# Shaping a minibinder for a stress-response A/B barrel protein

The target, a stress-response A/B barrel domain-containing protein: MTQRLLVLYPEPADRAAFEQHYRDVHLPLCARLPGVRQISFAIGIDRSPYFAVFAATFDDAEALRAALDSPEGQAVAEDVPRYATGGATVIDFPVESFDVG

The starting binder, 79 residues long: SKLEAAKEVAEFYIYNFRHYAENPETSLAILRINLSGFRNQVERFERRFQGEEAAEFKRYLREVLSEFERIVEEREANQ

Folding the sequences together gives this model.
């Protein structure tokens, strides 16, 4: 079953610094995750407890675990504190699709 | 109240970390990020609530933070 990883970022100390590092450094690192199928994100979310959200999709839970355990996954995790001064929360879950016609 | 709402947020971070830490197959990457998030919540709570009414909960948060730091350290040593 398709597995999704979600990262929620509360307000950082410096929005511009967050966005610059995220776009220039962090997202390229995430794109190298083995088995990643899709990445989407939002920055500067209005009327939200979170400033930014990241979503990545993998073929299944084993694929996600392999990606996170890889050197690329370790590099991603080590990079987070360099820009996420407001912290981050990670959750992952299986997803089902609903056809909207 | 604002204090009770903040306690609930902190408890969610505690629950989420423990949920992942209970599974020996959880990737260290998830534990590291969620620990960092919890540490930030503890520090934010401490800055926000400095009165006597929050003192016991702040001690609790620091004890839990120390526990989670030890868990991650042990996983790093066994990687």

The site centres on the target's strand from T89 to D92 and the loop leading into it, A84 to A88. Helical residues between R65 and P81 lie on one side, and loops carrying P10 and P49 on the other. The binder meets this surface with its first two helices and the loop between them. Every structure and binding outcome described here is computed rather than measured.

## The first helix and the target's strand

The binder's A5, in the first helix, has no lasting contact with the target. Is the binder predicted to attach better after A5Q?

No, about as before. Glutamine also stays clear of the target, which probably explains the indifference. The starting design remains the running best.

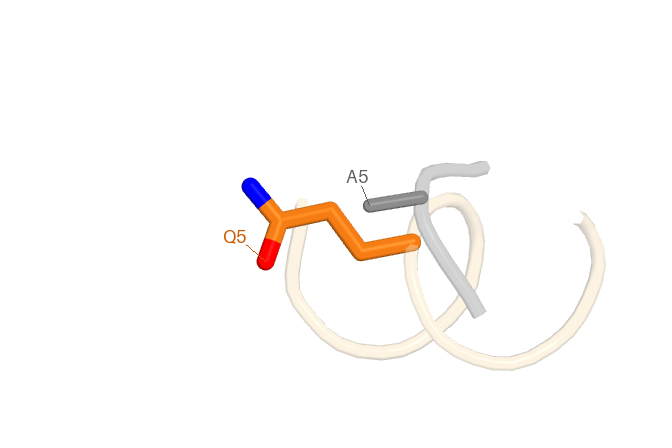
A5Q, with the old side chain gray and the new one orange; target residues, blue in these close-ups, are too distant to appear here. Throughout, dashed lines are the polar contacts of just the one model drawn; the text counts only contacts that most of the models share.

The binder's Y20 rests against the target's I91 and hydrogen bonds to both the backbone and side chain of D92. Its R44, in the second helix, only grazes the target's P10, E11 and G86. Do Y20F and R44E together weaken predicted binding?

Yes, greatly, and both are dropped. The binder can no longer be placed reliably on the target. Losing the tyrosine hydroxyl that bonds to D92 is a plausible cause, as is bringing a negative charge near E11, but this step cannot separate them.

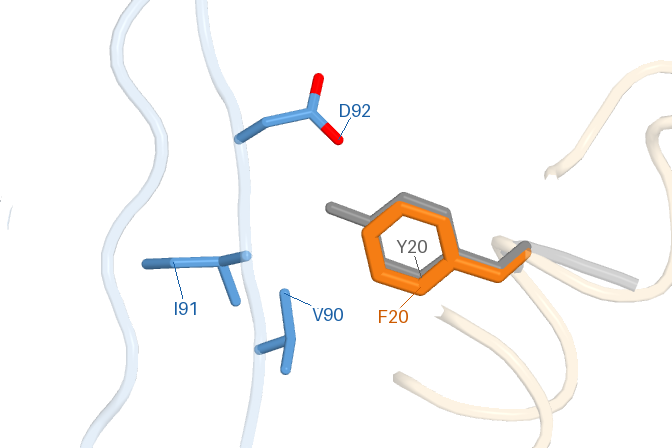
Y20F beside the target's V90, I91 and D92.

## Where both helices meet the target

Q41, in the binder's second helix, brushes the target's P10. Would the Q41F variant be expected to bind more weakly than the running best, or more strongly?

More strongly, and Q41F is kept. The ring makes only light contact with the target's P10, G86 and G87. Nearby, the binder's Y13 settles against the target's T89, and its N40 trades contact with G87 for a hydrogen bond to the P81 backbone. The benefit may come from how these neighbours are seated.

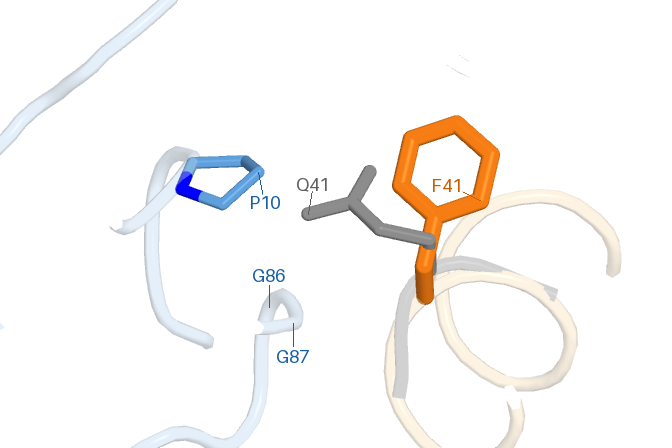
Q41F near the target's P10, G86 and G87, with the old binder laid onto the new pose.

The binder's V9, in the first helix, just reaches the target's P49 and Y50, while its I30, in the second, leans on L68. Is attachment predicted to improve after V9I and I30L?

Yes, and both are carried forward. I9 now presses on the target's P49, and L30 touches both L68 and V90. Each seems to fit its nonpolar patch more closely, though neither can be credited alone.

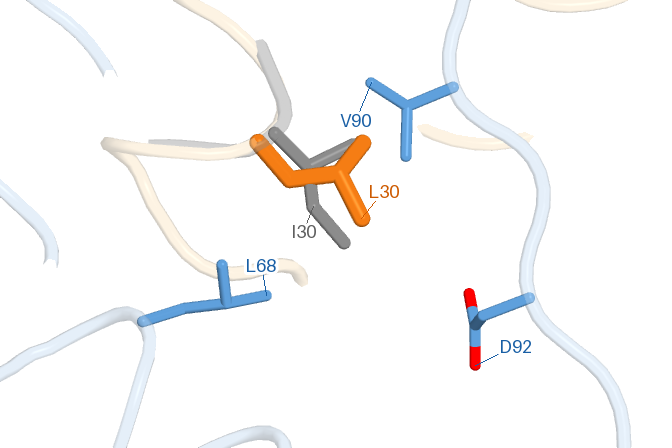
I30L with the target's L68, V90 and D92.

The binder's Y13, in the first helix, lies across the target's P10, G87, A88 and T89 and hydrogen bonds to the A88 backbone. Its F38, in the second, skims A88. Do Y13R and F38M weaken modelled binding?

Yes, by a wide margin, so neither stays. R13 offers only a hydrogen bond to T89, M38 has no lasting contact, and the binder's I9, F12 and S36 lose their packing. A flexible, charged side chain may replace the ring poorly, although F38M could share the blame.

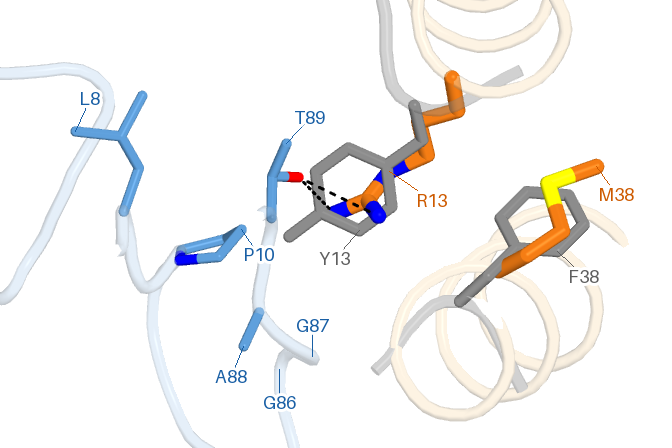
Y13R and F38M with the target's L8, P10, G86, G87, A88 and T89.

The running best thus still has F38, at the fringe of the target's A88. Would F38W make predicted binding weaker or stronger?

Probably neither, and F38 stays. Tryptophan also only skims A88, while the binder's Y13 gains a hydrogen bond to the target's T89 backbone. The larger ring apparently finds little more surface to cover.

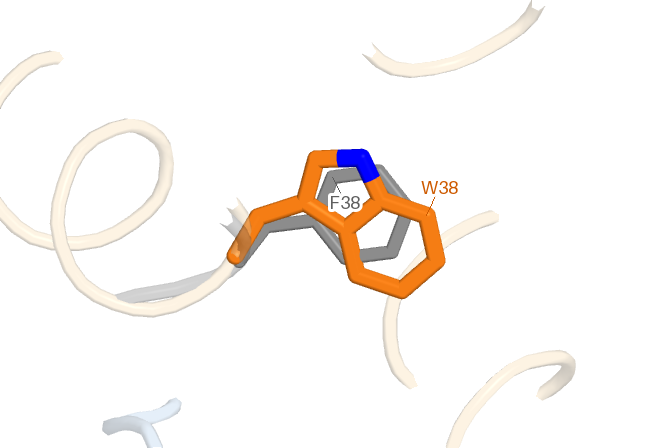
F38W, with no target residue near enough to be drawn.

N34, in the binder's second helix, sits against the target's V90 and hydrogen bonds to its backbone. Is the binder expected to attach better after N34I?

No, far less well, and N34 is retained. Isoleucine still touches V90 but cannot make the hydrogen bond, and the binder's I9 slips off the target's P49. Covering a polar backbone group without giving it a partner is probably costly.

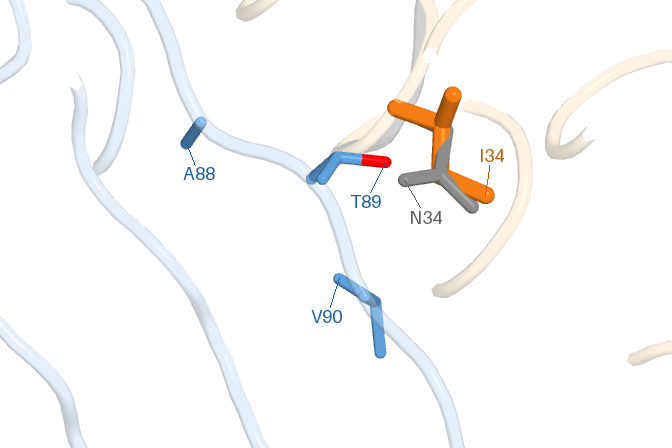
N34I beside the target's A88, T89 and V90.

A29, near the start of the binder's second helix, touches the target's L68. Does A29T weaken predicted binding?

No, it strengthens it, and T29 joins the running best. Threonine keeps the contact and adds a hydrogen bond to the L68 backbone. The binder's S27 also meets the target's R65, while its R44 loses a bond to the E11 backbone. A small side chain that can both pack and hydrogen bond seems well suited here.

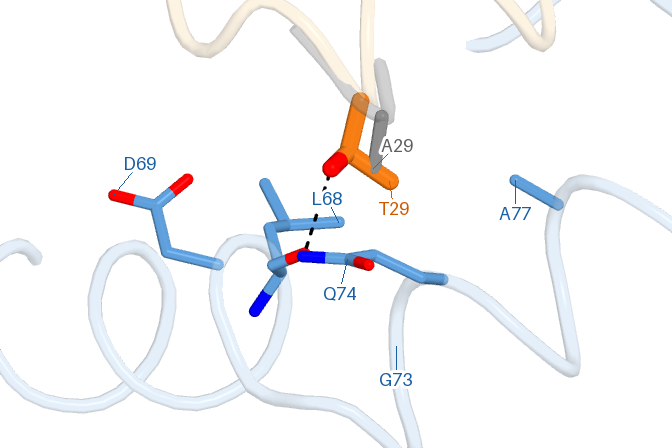
A29T among the target's L68, D69, G73, Q74 and A77.

In the running best, the binder's Y13 now lies against the target's A88 and T89 and hydrogen bonds to T89. Would the Y13L variant be predicted to bind more weakly or more strongly?

More strongly, and Y13L is kept. Leucine nestles against T89, the binder's N16 gains a hydrogen bond to that threonine, and its I9 reaches the target's P10. Together with the earlier arginine variant, this suggests that nonpolar fit matters more at position 13 than a hydrogen bond does.

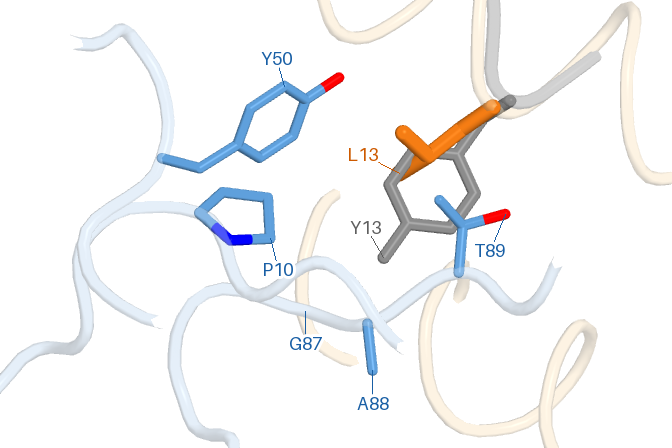
Y13L with the target's P10, Y50, G87, A88 and T89.

## Along the second helix

The binder's N40 hydrogen bonds to the target's backbone at P81 and A84 and rests on T85. Does the modelled binder attach better after N40Y?

No, much less well, so N40 stays. Tyrosine touches T85 and G87 but makes neither bond, and the binder's I9 and F12 lose their packing. The short amide appears to match this stretch of backbone, whereas a bulky ring may shift the whole binder.

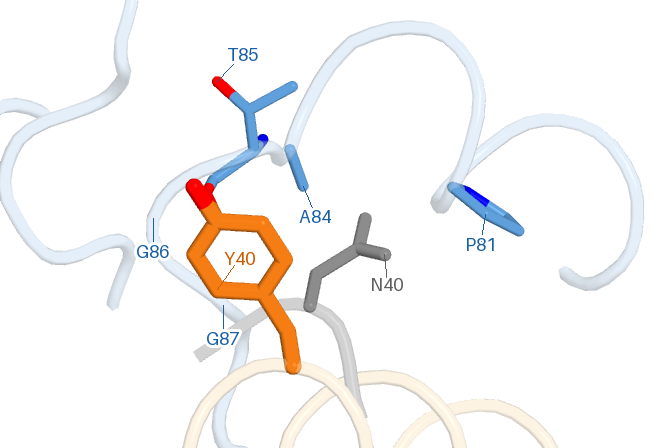
N40Y against the target's P81, A84, T85, G86 and G87.

One helical turn away, the binder's G37 makes faint contact with the target's G87 and A88. Does G37N weaken predicted binding?

Yes, severely, and glycine is retained. No dependable bound arrangement emerges, so there are no new contacts to read. The helix probably passes too close to the target's loop to leave room for asparagine.

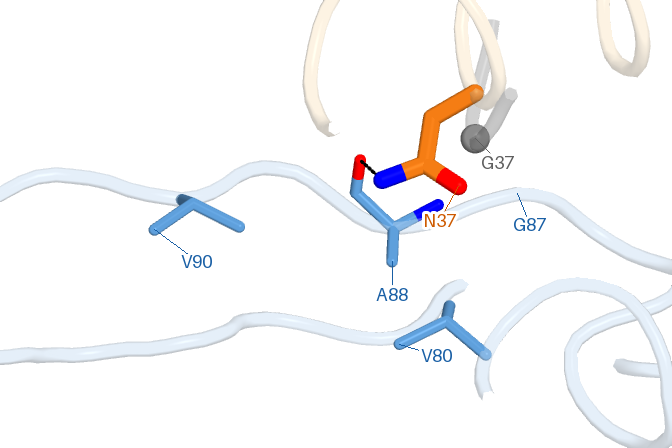
G37N near the target's V80, G87, A88 and V90.

The binder's T29 and N34 touch the target's L68 and V90 respectively, each hydrogen bonding to its partner's backbone. Would T29M with N34M be expected to bind more weakly than the running best, or more strongly?

More weakly, and the pair is set aside. M29 spreads over the target's L68, Q74 and A77, and M34 still touches V90, but both backbone bonds vanish. The added packing seems not to repay that loss. This agrees with N34I, although each substitution's share is unknown.

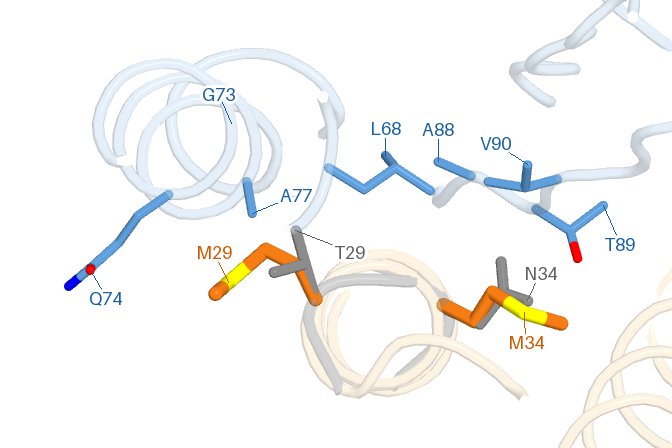
T29M and N34M with the target's L68, G73, Q74, A77, A88, T89 and V90.

## Around the rim of the site

R44, further along the binder's second helix, now lies against the target's A13 and G86. Is attachment predicted to be better after R44N?

No, about the same, and R44 stays. Asparagine keeps the G86 contact and exchanges A13 for a hydrogen bond to the target's E11 backbone. The gain and loss may simply cancel.

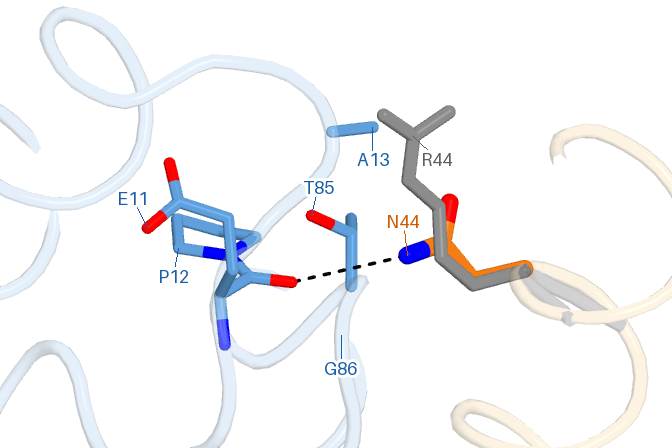
R44N beside the target's E11, P12, A13, T85 and G86.

The binder's F41 now sits against the target's P10. Does F41Y weaken computed binding?

No, it looks unaffected, and F41 remains. Tyrosine meets P10 too, though the binder's I9 loses touch with that proline and its N40 with the target's T85. The ring seems to be the useful part, since the hydroxyl finds no partner on the target.

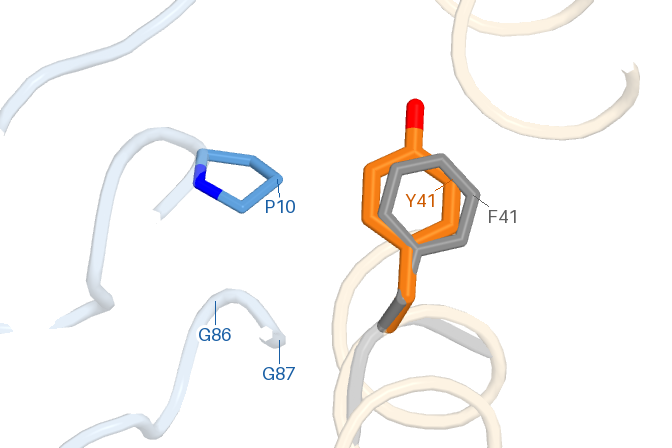
F41Y with the target's P10, G86 and G87.

E25, in the binder's connecting loop, has a backbone hydrogen bond to the target's R65. Would E25D leave predicted binding weaker or stronger?

Roughly equal, so E25 stays. Aspartate keeps the same bond and charge, and a contact made through the backbone presumably depends little on side chain length.

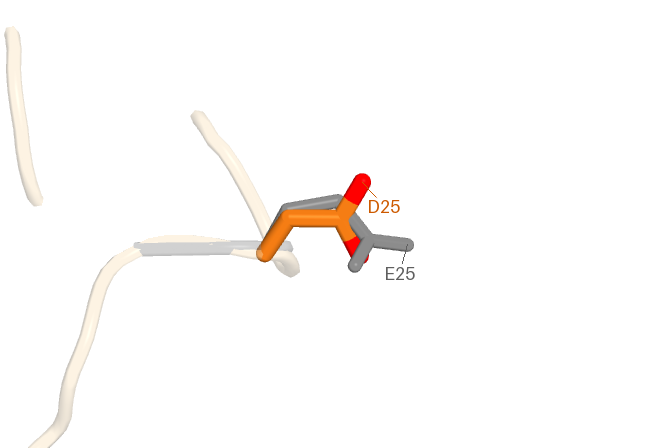
E25D, with no target residue close enough to show.

F12, in the binder's first helix, leans on the target's T89. Is the binder expected to attach better after F12M?

No, less well, and F12 is retained. Methionine makes no lasting contact with the target, and the binder's I9 parts from the target's P10. A rigid ring probably holds against the strand more steadily than a flexible chain.

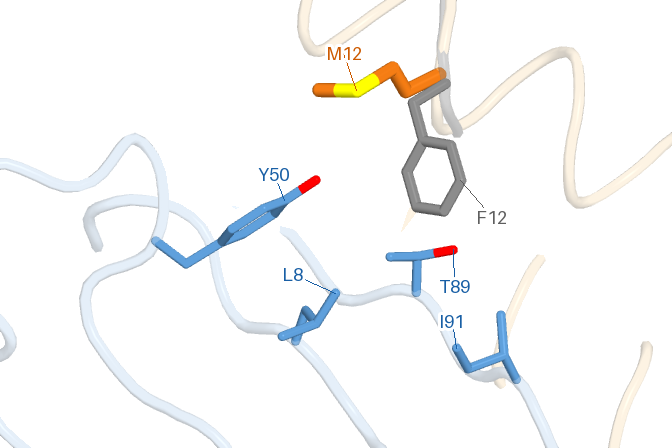
F12M near the target's L8, Y50, T89 and I91.

Back in the second helix, the binder's F41 still covers the target's P10. Does F41N weaken predicted binding?

Yes, sharply, and it is dropped. Asparagine touches the target's G87 instead of P10. The binder's R44 and R47 gain bonds to the target's backbone, but its I9 loses P10 and P49, and its N16 loses the bond to T89. Phenylalanine and tyrosine fare alike here while glutamine and asparagine both trail phenylalanine, suggesting that the proline favours an aromatic neighbour.

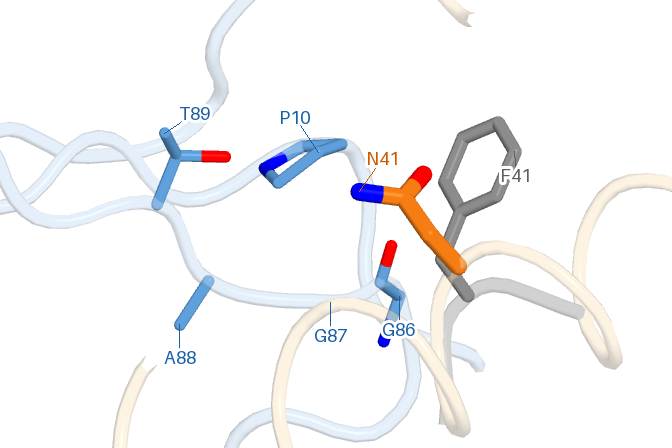
F41N with the target's P10, G86, G87, A88 and T89.

## The interface as a whole

The best design carries V9I, Y13L, A29T, I30L and Q41F, and is predicted to bind far better than the start, with a confidently modelled interface.

Its sequence: SKLEAAKEIAEFLIYNFRHYAENPETSLTLLRINLSGFRNFVERFERRFQGEEAAEFKRYLREVLSEFERIVEEREANQ

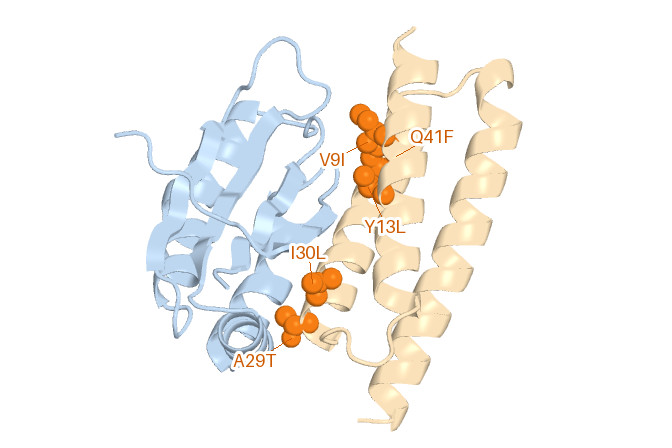
The final complex, with the target pale blue, the binder pale orange and the side chains that differ from the start as orange spheres.

What does this target want from a binder? The predictions favour compact polar side chains that pair with its backbone: the binder's T29 with L68, N16 and N34 with V90, and N40 with P81 and A84. The binder's Y20 bonds to the target's D92 and looks worth keeping, though it is never changed alone.

Around those bonds, they favour well-fitted nonpolar groups. The binder's I9 meets the target's P10 and P49, its F12 and L13 cover T89, and its L30 and I33 share the patch formed by L68, A77, V80 and V90. Binder position 41 does best with an aromatic ring, and position 37 appears to need glycine's small size.

Binder positions 5, 25, 38 and 44 tolerate the single substitutions tried, without gain. The predictions argue against trading backbone hydrogen bonds for bulk at 34 or 40, crowding 37, removing the rings at 12 or 41 and, less certainly, placing a charge at 13.